User: The target is a DUF2267 domain-containing protein from Rhizobium.

Target sequence: MNFIPSQTFSDSAHQAETWVVELSEYLHCERNEAYECLRSVLHALRDSMSQKAMADFSAHLPPLIRGLFYENWRPEHTQPCSNRMAFLASVGTRSVRLNDIGVEQATQNVFKLLDHRLSPPAIKKVKLAMNPSLGSLWPERPRQSNSAA

Starting nanobody, numbered sequentially: QVQLVESGGGLVQTGGSLRLSCAASGRTFSLYPMGWFRQAPGKEREFVSSIKAISGTTFYANSVKGRFTISRDNAKNTVYLQMNSLKAEDTAVYYCAASNHYSRGPIPESRVNYWGQGTQVTVSS

The two are predicted to dock like this:
Amino acid sequence: MNFIPSQTFSDSAHQAETWVVELSEYLHCERNEAYECLRSVLHALRDSMSQKAMADFSAHLPPLIRGLFYENWRPEHTQPCSNRMAFLASVGTRSVRLNDIGVEQATQNVFKLLDHRLSPPAIKKVKLAMNPSLGSLWPERPRQSNSAA
Amino acid sequence: QVQLVESGGGLVQTGGSLRLSCAASGRTFSLYPMGWFRQAPGKEREFVSSIKAISGTTFYANSVKGRFTISRDNAKNTVYLQMNSLKAEDTAVYYCAASNHYSRGPIPESRVNYWGQGTQVTVSS
Repeated sequence: MNFIPSQTFSDSAHQAETWVVELSEYLHCERNEAYECLRSVLHALRDSMSQKAMADFSAHLPPLIRGLFYENWRPEHTQPCSNRMAFLASVGTRSVRLNDIGVEQATQNVFKLLDHRLSPPAIKKVKLAMNPSLGSLWPERPRQSNSAA
Repeated sequence: QVQLVESGGGLVQTGGSLRLSCAASGRTFSLYPMGWFRQAPGKEREFVSSIKAISGTTFYANSVKGRFTISRDNAKNTVYLQMNSLKAEDTAVYYCAASNHYSRGPIPESRVNYWGQGTQVTVSS
């Protein structure tokens, strides 16, 4: 389990906002900019996965982040990612705001966020669902216990 | 809506210590960068210290580095300012501050969204 289930919609909103705040601190940007980065990367990731992989991955997301992941999803638009450059290009087409932050920086920091917030077993499942060429987008760091937020 | 209530001010001798507390109300305390500002009589309010919401990264004015320590306890909805080696020039009203959108560094006064009422710190020689 990579998050504690919410008791109320207010709890769900708090969980989701915690992710956005953390990302904004990684990117040194405003929260609305971090929100757009998170959405863009999650949508690029979603559209690069099979439906089974989407279901397996999204089960680990907090409820409102899961809702964001599925926002405007169209199964016919699924396009397997062929390489790192193609994935970053997909992210970049989803928001012009990423031009100022840097698409690669935004993507790497969203993956850093996922690595911090999701359990190690969940991260392993996500990495197995992705094209191996995307592995370098994940942070390389010694494993350590993370406190719950 | 966030309300901030400071406590822990008082009279202390030069070289002494005080710990200020800022109790916050509201569901989103853990999401706010928080800080302390101070205003001496006849002077403009100035930045003292701030702390980021998630990472806990801290910032200090040069005049207080090494002597003051900011910390937060999200379980208690409280921010602390430990003030050591107090000097006469530290005499001021200390204000707790919160910003709900600023993540770039030390909180500028113009980006503070919520202020406390202030607590007096007086350092006597």

Advisor: All structures here are computed, and each effect on binding is estimated from the modelled interface rather than measured.

User: What does K to G at position 52, in the binder's CDR2, do?

Advisor: Predicted affinity falls. Neither the starting design nor this variant settles into a reliable pose, so no particular contact can explain the drop. The starting design remains the reference.

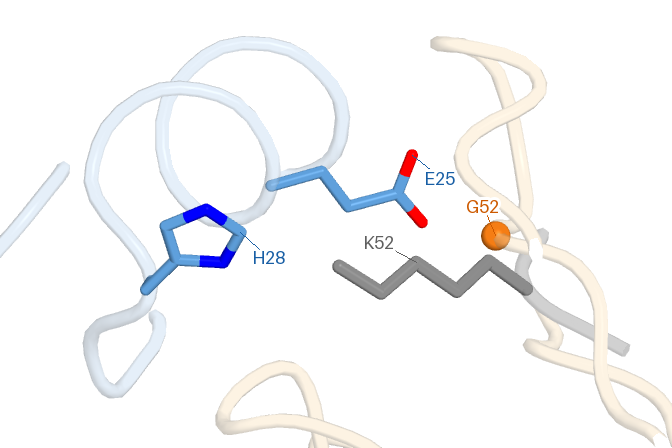
K to G at position 52 near target E25 and H28, with the old side chain gray, the new one orange and target residues blue. The close-ups each come from a single predicted structure, whose polar contacts are dashed; only those that persist from model to model count as bonds in the text.

User: What about S to T at position 55, also in CDR2?

Advisor: This variant outperforms the starting design in silico and becomes the reference. A credible pose emerges, in which T55 hydrogen bonds to target E25 through both backbone and side chain and rests against target Y26. Threonine keeps serine's hydroxyl and adds a methyl group, which may help it sit against the aromatic ring.

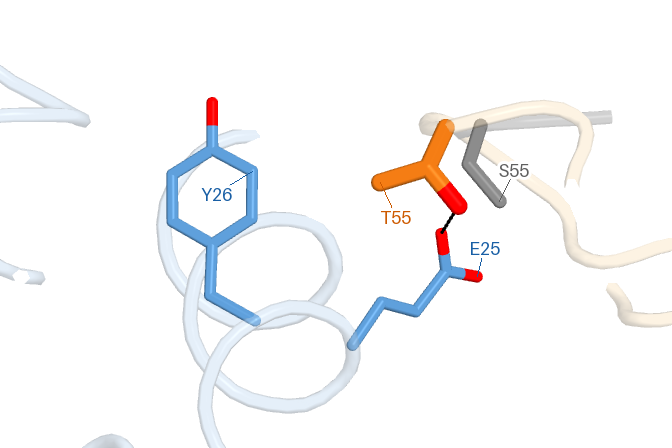
S to T at position 55, with target E25 and Y26.

User: And I to R at neighboring position 54?

Advisor: Computed binding goes down sharply, so the reference stays. I54 lies against target V21, E22 and E25, with a backbone hydrogen bond to E25. With arginine, the pose becomes uncertain. Despite the nearby glutamates, this spot seems to suit a compact hydrophobic side chain.

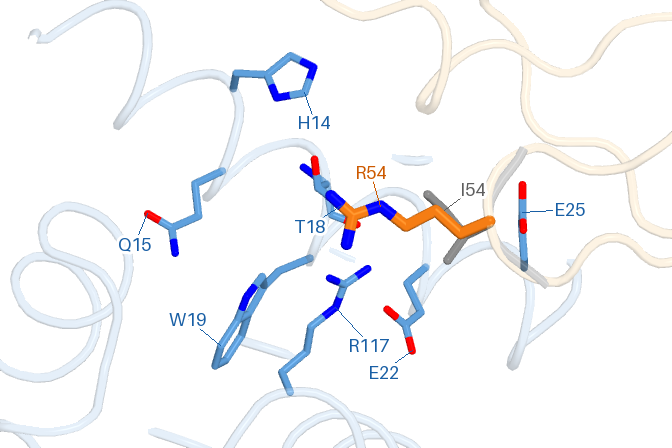
I to R at position 54, overlaid on the earlier pose, with target residues including E22, E25 and R117.

User: How does S to L at position 103, in CDR3, fare?

Advisor: It is predicted to impair binding severely and is dropped. S103 sits against target S24 and hydrogen bonds to it, whereas the leucine variant has no dependable pose. Losing the hydroxyl and adding bulk could both contribute.

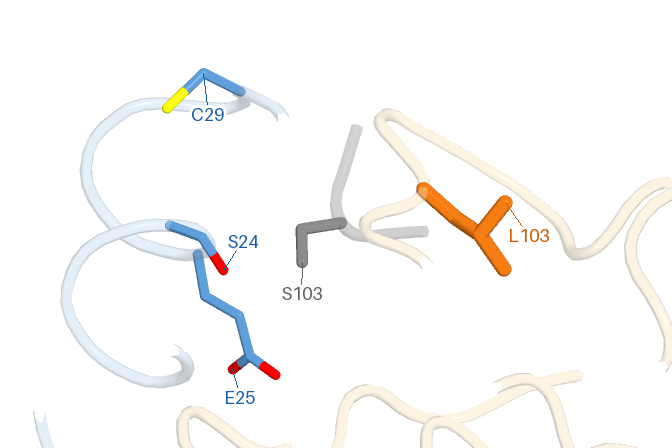
S to L at position 103, with target S24, E25 and C29.

User: What happens with S to A at position 30, in CDR1?

Advisor: Predicted affinity is lower, and the reference is unchanged. S30 hydrogen bonds to target H14, while alanine makes no lasting contact. Since the mutation removes only the hydroxyl, that bond probably matters.

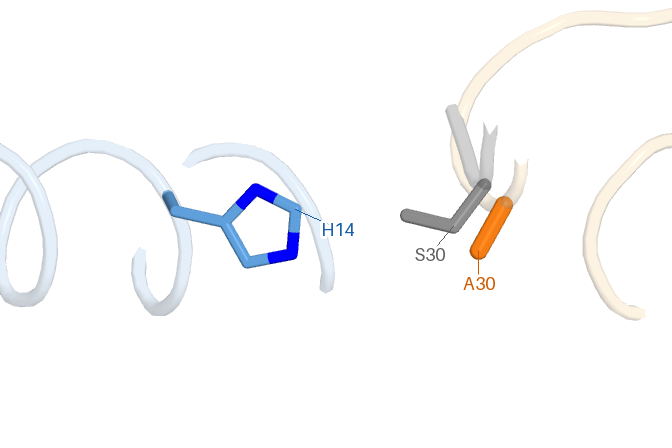
S to A at position 30, with target H14.

User: And N to D at position 100, in CDR3?

Advisor: Predicted affinity rises substantially, making this the reference. N100 has a backbone hydrogen bond to target R31, which D100 only grazes. Binder K52 also loses hydrogen bonds to target H28 and the E25 backbone, and binder S103 loses its bond to target S24. These contacts do not explain the gain, though a negative charge near R31 might be favorable.

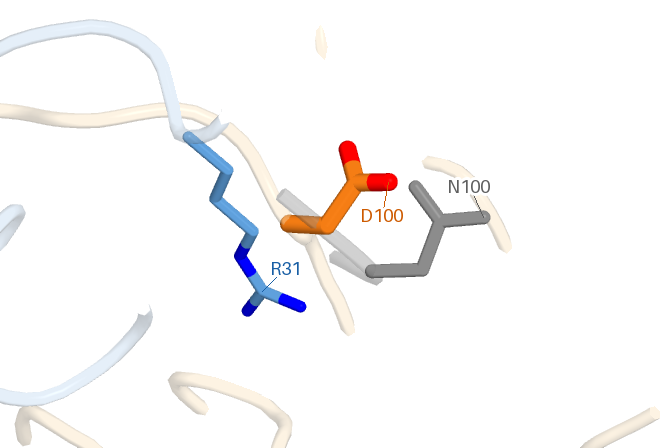
N to D at position 100, with target R31.

User: With D100 in place, what does I to R at position 54 do?

Advisor: It underperforms badly in silico and is not kept. Isoleucine's packing on target V21, E22 and E25 and its backbone bond to E25 again give way to an unresolved pose.

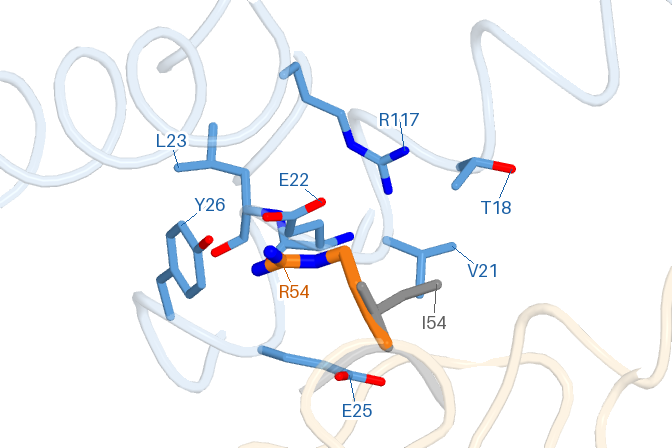
I to R at position 54, overlaid on the earlier pose, with target residues including V21, E22, E25 and R117.

User: Suppose S to D at position 30 accompanies I to R at position 54?

Advisor: Predicted affinity is far lower, so the pair is set aside. D30 retains serine's hydrogen bond to target H14. R54 keeps the backbone bond to target E25 but packs on T18, V21 and E22, bringing its positive charge close to target R117. That repulsion is a plausible culprit, given how arginine fares alone.

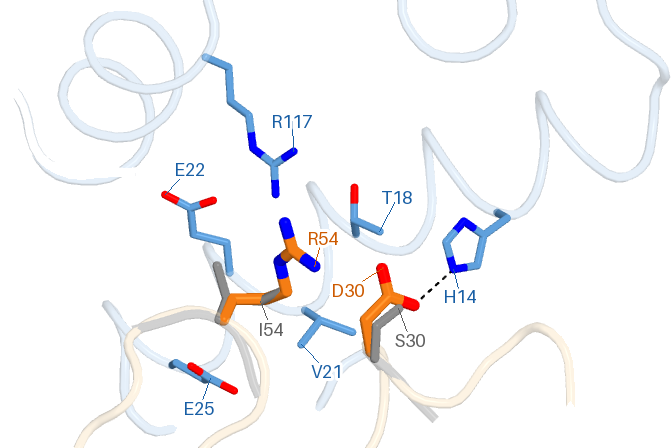
S to D at position 30 and I to R at position 54, with target residues including H14, E25 and R117.

User: What about H to F at position 101, in CDR3?

Advisor: Computed binding goes down steeply, and the reference holds. Histidine and phenylalanine both merely brush target E30, so the contacts offer no clear reason.

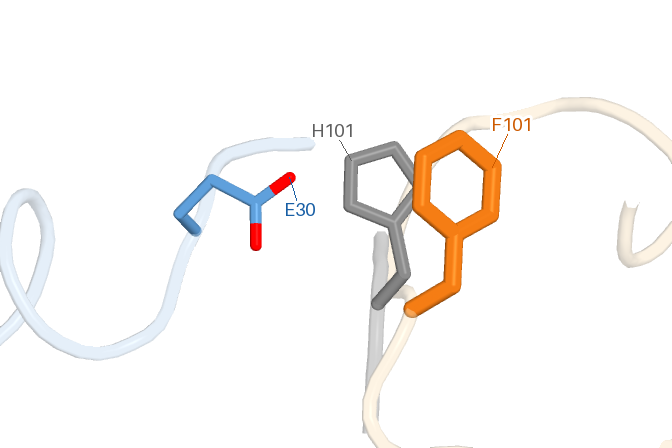
H to F at position 101, with target E30.

User: And S to D at position 30 together with H to F at position 101?

Advisor: The pair is predicted to improve binding, and both mutations enter the reference. D30 hydrogen bonds to target H14 as serine does, while F101 loses histidine's faint contact with target E30. Binder S103 gains a hydrogen bond to the target H28 backbone, and binder L31 loses its backbone bond to target R31.

Since F101 alone is unfavorable, D30 makes the difference in this background, perhaps because a carboxylate is a better partner for histidine. Whether D30 helps by itself is unknown.

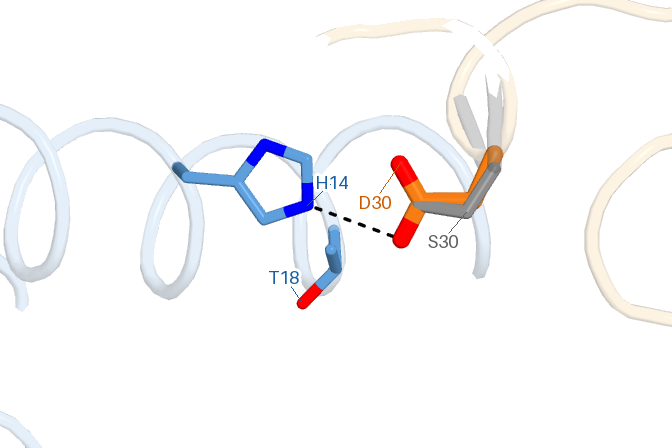
S to D at position 30, with target H14 and T18.

User: How does I to R at position 54 fare in this background?

Advisor: Predicted affinity falls a long way, leaving the reference as it is. Where isoleucine fits against target V21, E22 and E25, arginine again yields no trustworthy pose, consistent with a poor match in shape and charge.

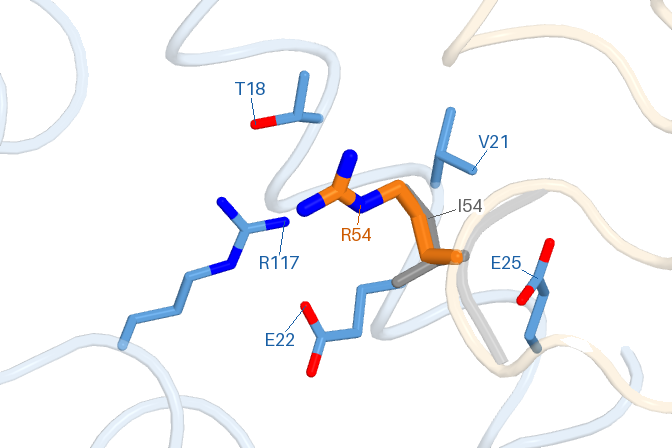
I to R at position 54, with target T18, V21, E22, E25 and R117.

User: What does S to P at position 103 do?

Advisor: This variant greatly underperforms the reference in silico and is discarded. S103 hydrogen bonds to the backbone of target H28, a residue that proline hardly reaches. Proline cannot donate a hydrogen bond and also constrains the loop. Together with the leucine result, this suggests a need for a small polar residue.

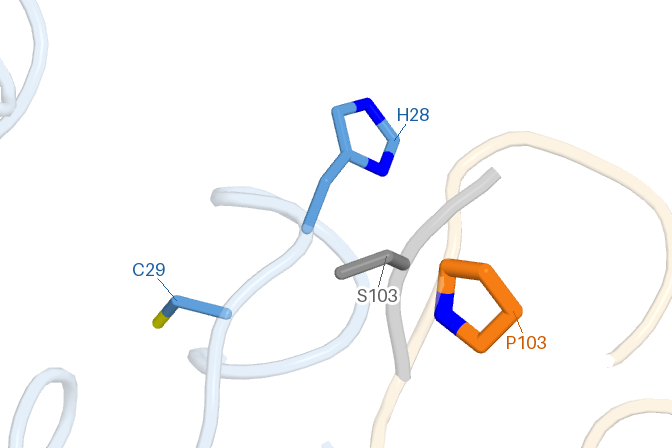
S to P at position 103, with target H28 and C29.

User: What about K to G at position 52 on the current reference?

Advisor: It is predicted to impair binding heavily, so lysine stays. K52 lies along target E25, with which glycine has only marginal contact. Binder I54 loses its packing on E25, and binder Y102 comes off target V21 and S24. New contacts, from binder L31, T55 and Y102 to target R31, E25 and H28 respectively, apparently do not compensate. Lysine's long, positive side chain may help seat the loops around E25.

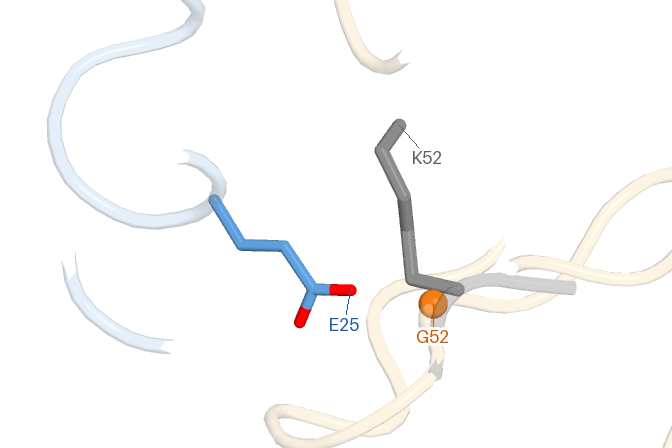
K to G at position 52, with target E25.

User: And K to G at position 52 combined with I to R at position 54?

Advisor: Predicted affinity is much lower, and neither mutation is adopted. G52 gives up most of lysine's contact with target E25, while R54 shifts its packing from E25 toward target T18 and approaches the like-charged R117. Binder Y102 loses target V21, S24 and R31, although binder T55 gains packing on E25, and binder L31 and D100 gain backbone bonds to R31. Each mutation is unfavorable alone, and neither rescues the other.

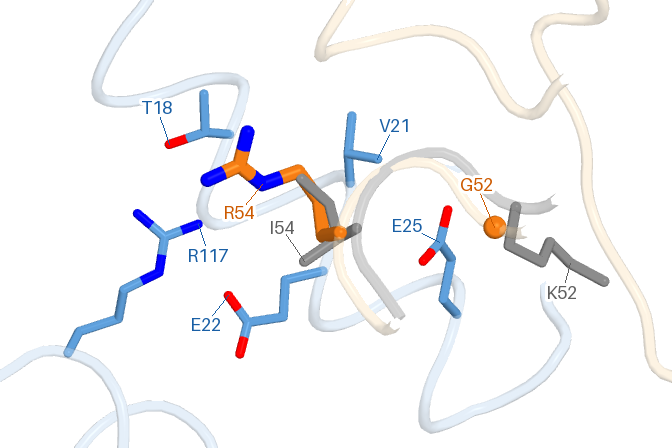
K to G at position 52 and I to R at position 54, with target T18, V21, E22, E25 and R117.

User: How about Y to L at position 102, in CDR3?

Advisor: Computed binding goes down markedly, so tyrosine is retained. Y102 spans target V21, S24, E25 and R31, while leucine holds no stable contact. Binder S103 and R104 also lose their hydrogen bonds to target H28, though binder K52 gains one and binder L31 bonds to target R31. The broad aromatic ring probably anchors CDR3 in a way leucine cannot.

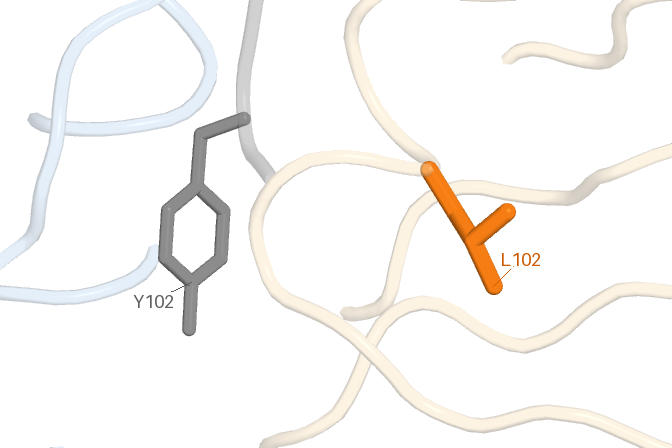
Y to L at position 102, with the old binder overlaid on the new pose and no target residue close enough to draw.

User: What does D to V at position 100 do?

Advisor: Predicted affinity falls considerably, and the reference keeps aspartate. D100 lightly touches target E30 and R31, and valine has no persistent contact. Binder K52 regains its hydrogen bonds to target E25 and H28, and binder F101 meets target R31, but binder Y102 loses its packing on target V21, S24 and E25. Aspartate may therefore act indirectly, by shaping the loop that presents Y102.

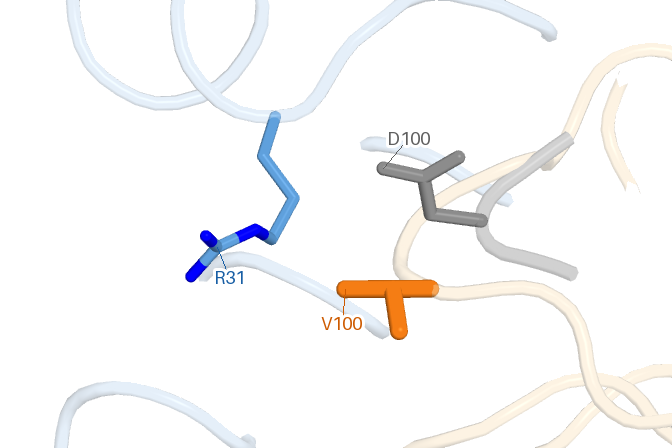
D to V at position 100, with target R31.

User: And L to N at position 31, in CDR1?

Advisor: It underperforms by a wide margin in silico and is not carried forward. L31 nestles against target H14, E17, T18 and V21. Asparagine keeps much of that packing and adds hydrogen bonds to H14, E17, T18 and, through its backbone, target R31. However, binder R27, Y102 and S103 lose contacts with target S10, S24 and H28, respectively. The new bonds may not repay the cost of burying a polar amide in place of leucine.

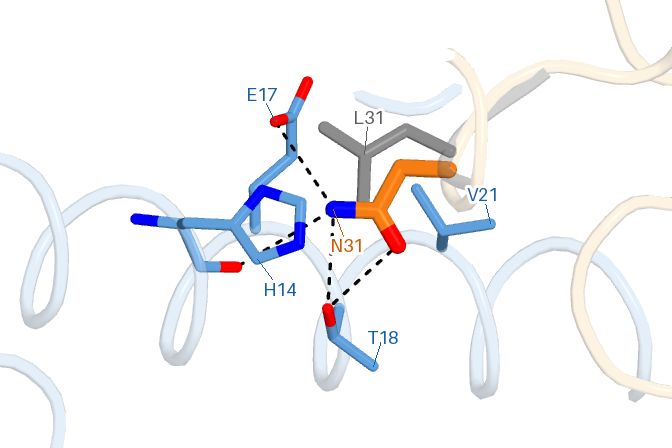
L to N at position 31, with target H14, E17, T18 and V21.

User: Which design is best overall, and what does this target want from a binder?

Advisor: The best design carries S to D at position 30, S to T at position 55, N to D at position 100 and H to F at position 101. Its predicted affinity is far higher than the starting design's, and its interface is modelled with confidence.

Final sequence: QVQLVESGGGLVQTGGSLRLSCAASGRTFDLYPMGWFRQAPGKEREFVSSIKAITGTTFYANSVKGRFTISRDNAKNTVYLQMNSLKAEDTAVYYCAASDFYSRGPIPESRVNYWGQGTQVTVSS

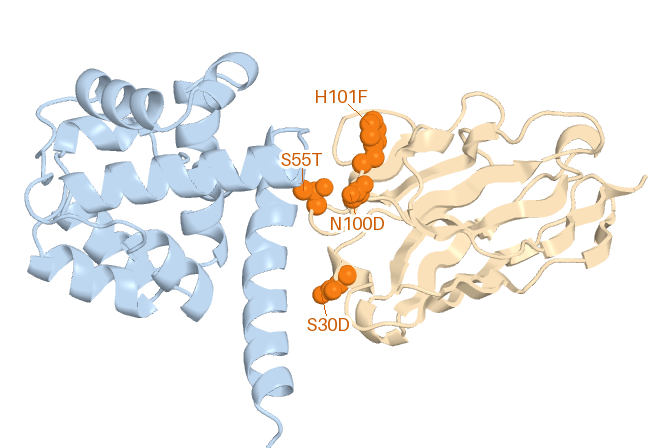
The whole final complex, with the target pale blue, the binder pale orange and the mutated side chains as orange spheres.

The predictions favor hydrophobic and aromatic side chains around target V21, supplied by binder L31, I54 and Y102. They also favor a CDR2 that surrounds target E25, with lysine at position 52, backbone hydrogen bonds from positions 53 to 55, and threonine at 55 reaching target Y26.

Around that core, the preferred binder residues are polar: D30 for target H14, and S103 and R104 for target H28. Binder R27 and R111 form salt bridges with target D11 and E30, though no variant tests them. Aspartate is preferred at position 100 despite little direct contact, and F101 is supported only alongside D30.

The predictions argue against arginine at binder position 54, near target R117, and against glycine at 52, alanine at 30, valine at 100, leucine at 102, or leucine or proline at 103. They also disfavor trading the hydrophobic packing at position 31 for asparagine's extra hydrogen bonds.